The starting design is a 76-residue minibinder set against a DUF4265 domain-containing protein from Actinomycetes. All structures and binding effects described here are computed, and none is measured.

Target sequence: MAVVSRHHASESELPPPGHVGLLAGTGPSGRLVHEEVPAKRLADGAYQLTATPALVRGCAAGDIVQLTADGGFQVTSRDGNVAIQAFVDTEFTAGEIQHLTAAFEPLAGVVEAPTHRRFLVVTVPVRAGFEAIEAAMANWHAAVPTADWSFGNVFADDGTPLNWWHTG

Starting binder sequence: MEEGWILVKDLPDEELRRLIVEDLLPEDFFNKPLFRVLKRLVEEGGGVEVYYNPEEDEIHVFPWGSPESDRRIRVR

Co-folded model of the target and the binder:
């Protein structure tokens, strides 16, 4: 075990408890880029996500993941949530955020925004149905055409469906 | 985060800092437009923290602004 040395030069350098680093991509220099996602560490060394990632694809809040030796991860248990990631080059207004929140309230969806308001994350139970979820996003996007959005955990990177929402 | 992670904006090696910021636009990343937004936030010094792990030579992103707490606004 390496000597544990906490770096206390400033509070901004202290890592928050309850995160897991999930691989989001590889930079041009070959460095791995991880998103730090809120999570609980479980007794067997797996992690249960307590929030939906902003960058990482393939999982959502409530899912259980295991880190793999290659630096990636695998989802070992799904909690039935669809992830949506939306972003804009400028800043979402409070009205645009509220419109999305109101659209997802009847679907039991939760909208989260960082304080800089340049992206939004939606977590919504798959039982709401993809027709309703897609309609909500389409209606919102018509009002916010400068935004882009995508499902975070419906398709693999090659575009094939992940299909976890069928009988499991 | 652990022990030894360094906030990228505070790296003393200017050339290393610049290369790490460029790595925030991964060639193979599906959501390249979102990473462009994050890269701009880091370059402007606004609201996102990115750490460098020198032991592994890897990058760790906190897209919600602060590793001390998950400061999300839930609008529900």

The binder's second strand pairs with the target's L32–E36 strand through backbone hydrogen bonds from I59 and V61. Its second helix lies across target L55, F87, R118 and F119, while D23 in its first helix forms a salt bridge with target R31. Binder P63 and W64 sit by target A54, and the tail runs along target V110–A113. This design is the first baseline, the best so far, on which each new set of binder edits is made.

The L19F+H60Q design is judged detrimental to predicted binding. Position 19, in the first helix, only grazes target R31 with either side chain. On the pairing strand, glutamine keeps histidine's hydrogen bond to target E36 but gives up its contact with target H34. That loss may matter, though binder W5 and I20 also lose contacts.

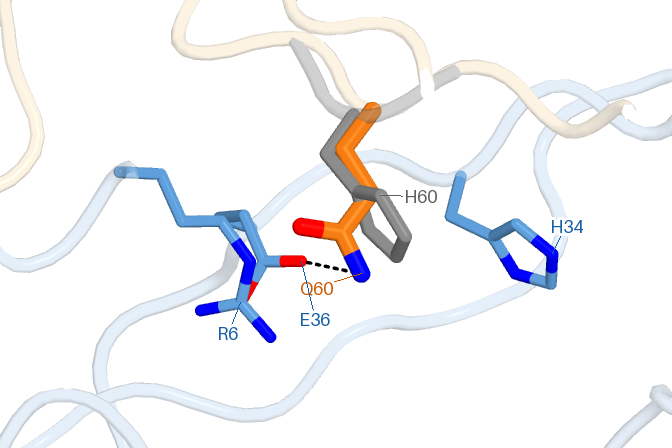
H60Q beside target R6, H34 and E36, with the old side chain gray, the new one orange and target residues blue. These views use one predicted model apiece and draw its polar contacts as dashes; some don't hold up in repeat predictions, and the text doesn't count them.

The L25I+F62G design loses a great deal of predicted affinity. Loop position 25 is marginal before and after. F62, however, rests against target P16, H19 and E36, and glycine holds none of them. The pose shifts, and binder H60 and V61 lose contacts too. Removing the ring and loosening the strand is the likely cause.

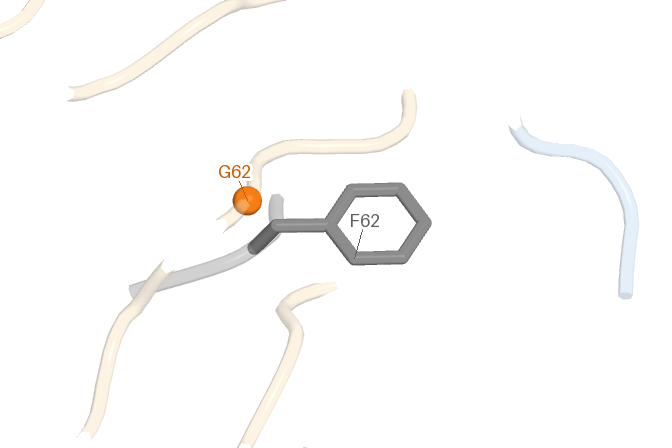
F62G, with the old binder overlaid on the new pose.

Against the target, M1I+D57N is predicted to perform on par with the baseline, which is retained. The first residue stays peripheral. On the pairing strand, asparagine replaces aspartate's salt bridge to target R31 with a hydrogen bond, so a neutral polar partner seems sufficient.

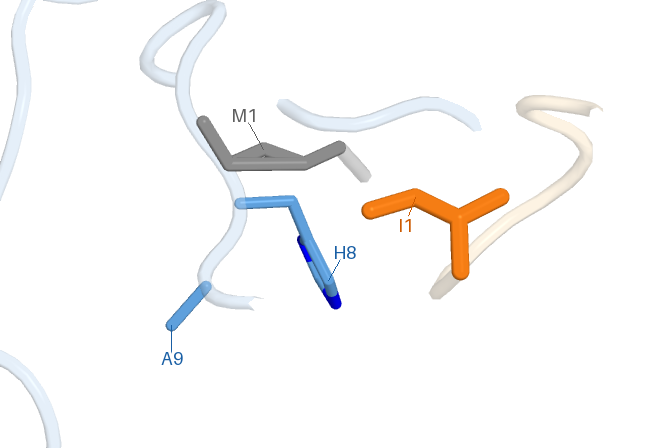
M1I near target H8 and A9, with the old binder overlaid on the new pose.

Introducing E3H+V37Y leaves predicted affinity about the same, and neither edit is kept. Position 3 has no lasting contact either way, and tyrosine in the second helix leans on target R118 as valine does. The pose shifts and the tail's V75 loses contacts, at no evident net cost.

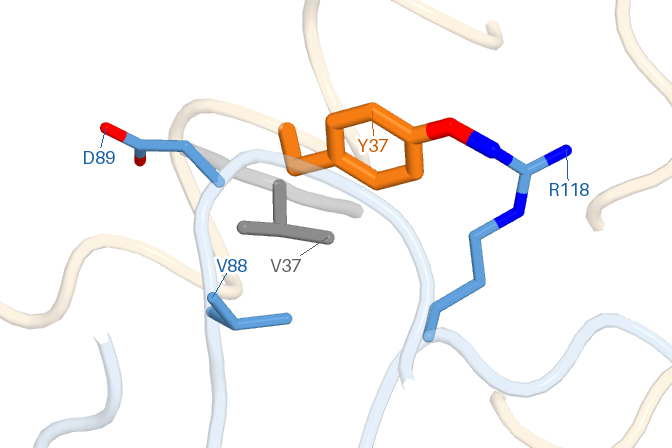
V37Y beside target V88, D89 and R118.

For P33L+I73W, predicted affinity stays level, and the baseline stands. Leucine takes over proline's contact with target F87. In the tail, the backbone hydrogen bonds from binder 73 and 75 to target A113 and V111 disappear, suggesting that this pairing contributes little.

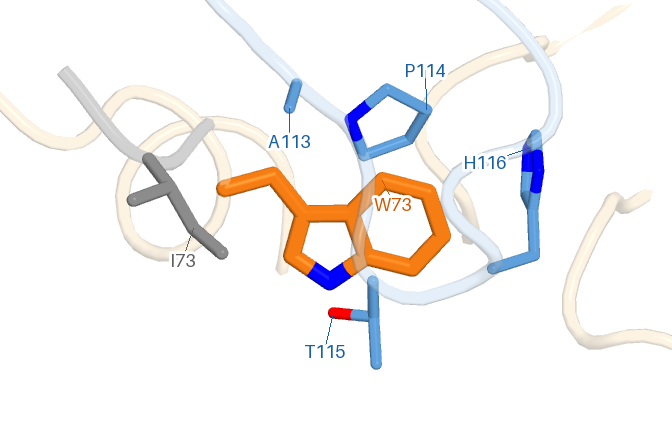
I73W near target A113–H116, with the old binder overlaid on the new pose.

The Y51G+R72N edits are neutral for modelled binding and are set aside. The first strand loses its hydrogen bond to the backbone of target E13, and the tail loses R72's salt bridge to target E112. As the pose shifts, binder R71 takes up a bridge to E112, which may compensate.

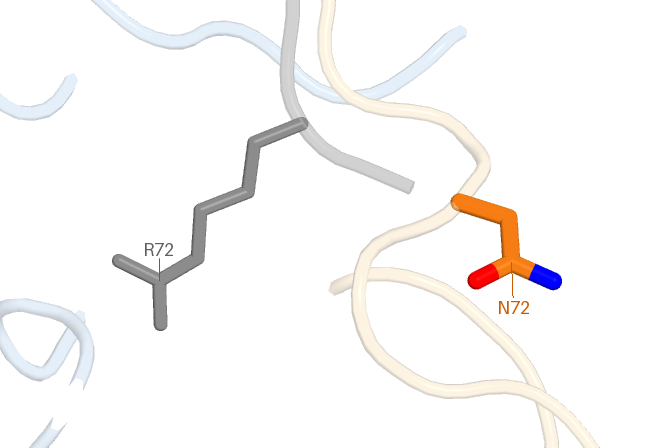
R72N, with the old binder overlaid on the new pose.

The verdict on F30P+P33R is a predicted benefit, and it becomes the baseline. Early in the second helix, arginine keeps the contact with target F87, reaches salt bridges with target D89 and D148, and hydrogen-bonds to the backbone of target T146. Proline in the preceding loop largely vacates target R57, which binder F29 now meets. Charge pairing is a tempting explanation, but proline may also stiffen the loop, and the two edits arrive together.

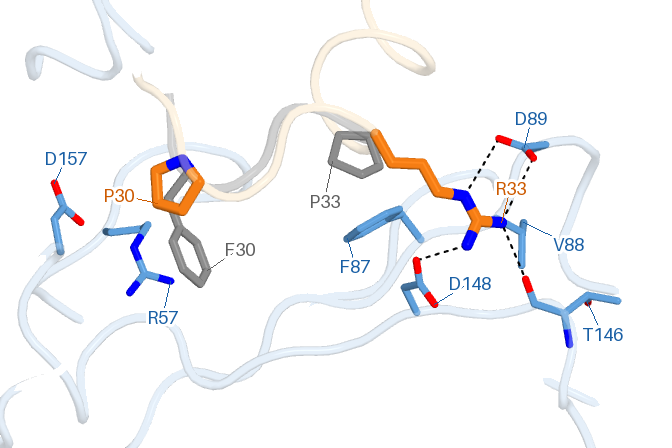
P33R and F30P among target R57, F87, D89, T146, D148 and D157.

The W64F+R71N design keeps its predicted affinity and is not carried forward. Phenylalanine reaches the same target residues as tryptophan, including A54, P114 and V121, so a single ring appears enough for this loop position. Asparagine preserves the contact with target T115.

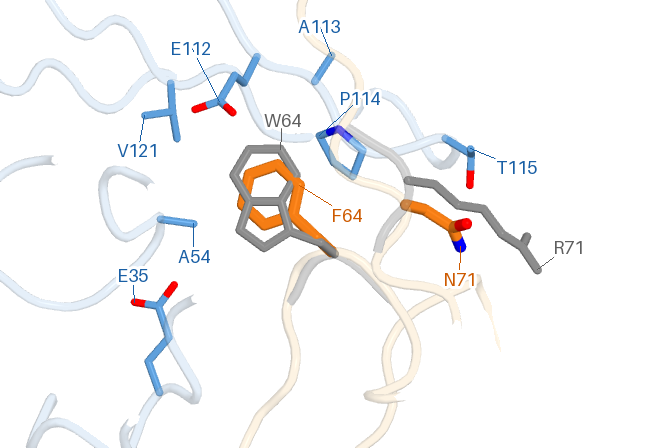
W64F and R71N near target A54, E112–T115 and V121.

F35L+F62L is predicted to perform worse than the baseline. In the second helix, leucine fails to hold target L55 as F35 does. At 62, it keeps target E36 but loses L14, P16 and H19. Either loss could be responsible, although both replacements of F62 are consistent with a need for a broad ring there.

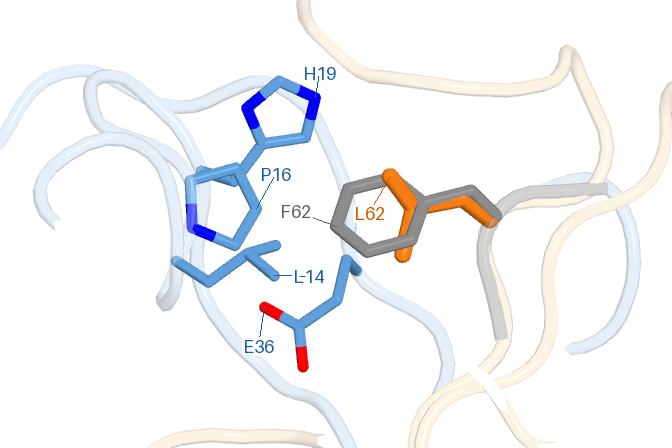
F62L beside target L14, P16, H19 and E36.

Introducing R33E+I73V maintains predicted affinity, and the baseline is unchanged. Valine preserves the tail's backbone bond to target A113. Glutamate still touches target F87 but forfeits both salt bridges and the hydrogen bond. Tolerance of this charge reversal argues against those bridges explaining the earlier gain, and points tentatively to F30P.

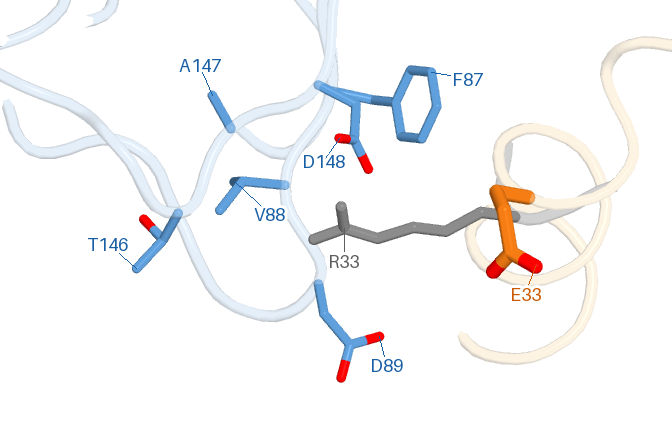
R33E near target F87, D89, T146 and D148.

For R40Y+P63G, predicted affinity falls steeply. Tyrosine in the second helix replaces a like-charge approach to target R118 with a packing contact, which looks harmless. Glycine loses P63's contacts with target E35, A54, L55 and F119, along with its backbone hydrogen bond to target H116, and the binder adopts a different pose. Proline probably both fills this site and fixes the loop's shape.

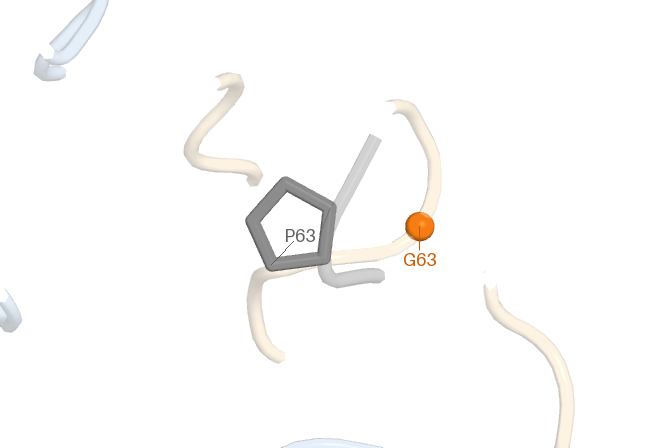
P63G, with the old binder overlaid on the new pose.

The L41E+E58F edits are destabilizing for modelled binding. L41, in the second helix, lies against target H116 and R118, whereas glutamate makes no stable contact despite the nearby positive charge. On the pairing strand, phenylalanine still meets target L32 and H34 but cannot make E58's hydrogen bond to H34. Lost nonpolar contact, the lost bond, or both may be responsible.

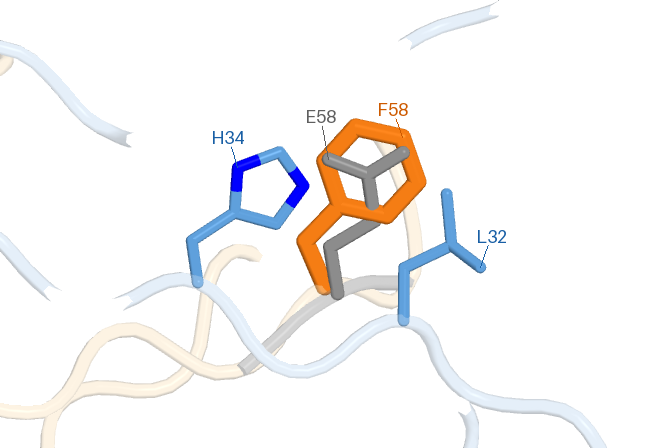
E58F beside target L32 and H34.

Y52N+P63V is judged detrimental to predicted binding. Y52, in the first strand, gives up only a glancing contact with target R31, though it may support the binder's fold. Valine retains proline's nonpolar contacts and adds target P114, but the backbone bond to target H116 is lost, as with glycine. Filling the site seems insufficient without proline's geometry.

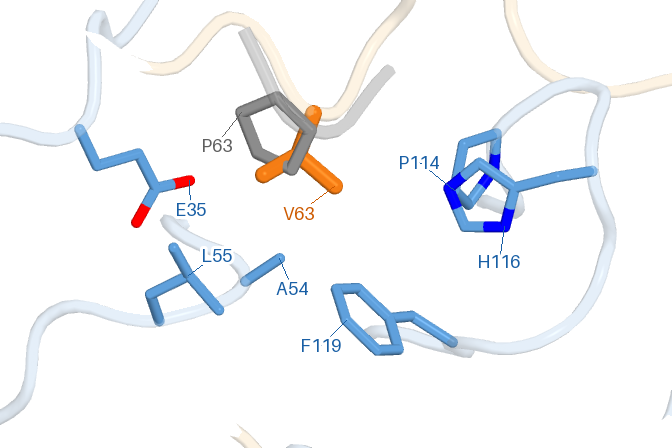
P63V among target E35, A54, L55, P114, H116 and F119.

The L38F+W64F design gains predicted affinity and becomes the baseline. Leucine in the second helix only skims target L55 and F119, while the larger phenylalanine settles against both. F64 keeps tryptophan's contacts apart from target E112. Since W64F was neutral alongside R71N, fuller coverage of this hydrophobic patch by F38 is the likelier source of the gain.

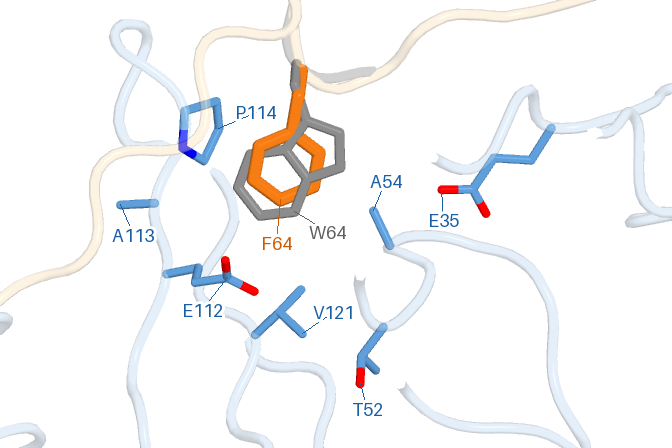
W64F near target A54, E112–P114 and V121.

Against the target, L34G+V61A is predicted to match the baseline, and it is not adopted. Alanine loses the contact with target E35 but keeps the strand's backbone bonds, which need no particular side chain. Glycine surrenders most of L34's contact with target L55, F87 and F119. Binder F38 and new contacts from binder N31 may make up for it.

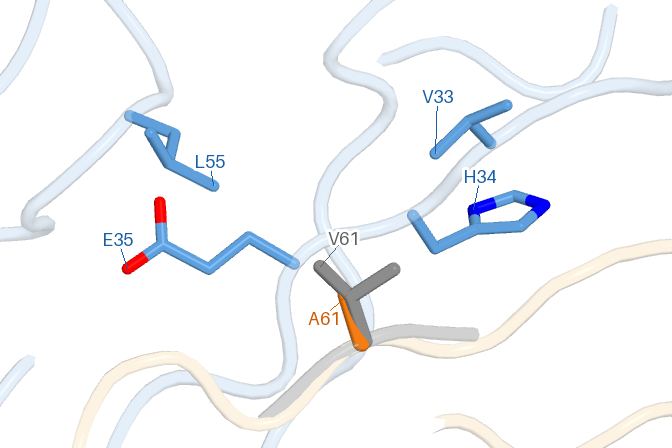
V61A beside target V33, H34, E35 and L55.

The best design overall carries F30P+P33R+L38F+W64F. It is predicted to bind better than the start, with a confidently modelled interface.

Final binder sequence: MEEGWILVKDLPDEELRRLIVEDLLPEDFPNKRLFRVFKRLVEEGGGVEVYYNPEEDEIHVFPFGSPESDRRIRVR

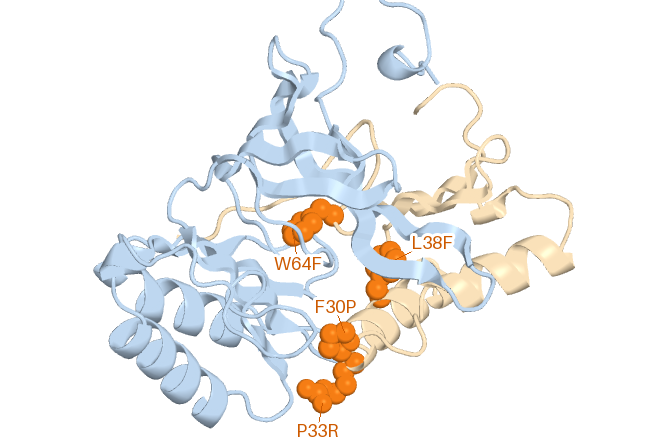
The final complex, with the target pale blue, the binder pale orange and side chains that differ from the start as orange spheres.

For this target, the predictions favor a binder strand paired with target L32–E36, followed by an aromatic ring at 62 and proline at 63. Designs that replace either residue all fare worse, and far worse with glycine, though each carries a second edit. The predictions also favor phenylalanines at binder 35 and 38 over the hydrophobic patch around target L55, leucine at 41, and probably proline at 30. Binder E58 and H60, both facing target H34, are best preserved, and either tested aromatic serves at 64.

Salt bridges from binder 33, 57 and 72 appear dispensable, and the tail and positions 34, 37 and 61 tolerate the changes tried. The edits to avoid are those that shrink the rings at 35 and 62, remove the proline at 63, put a charge at 41 or give up the hydrogen bond to target H34.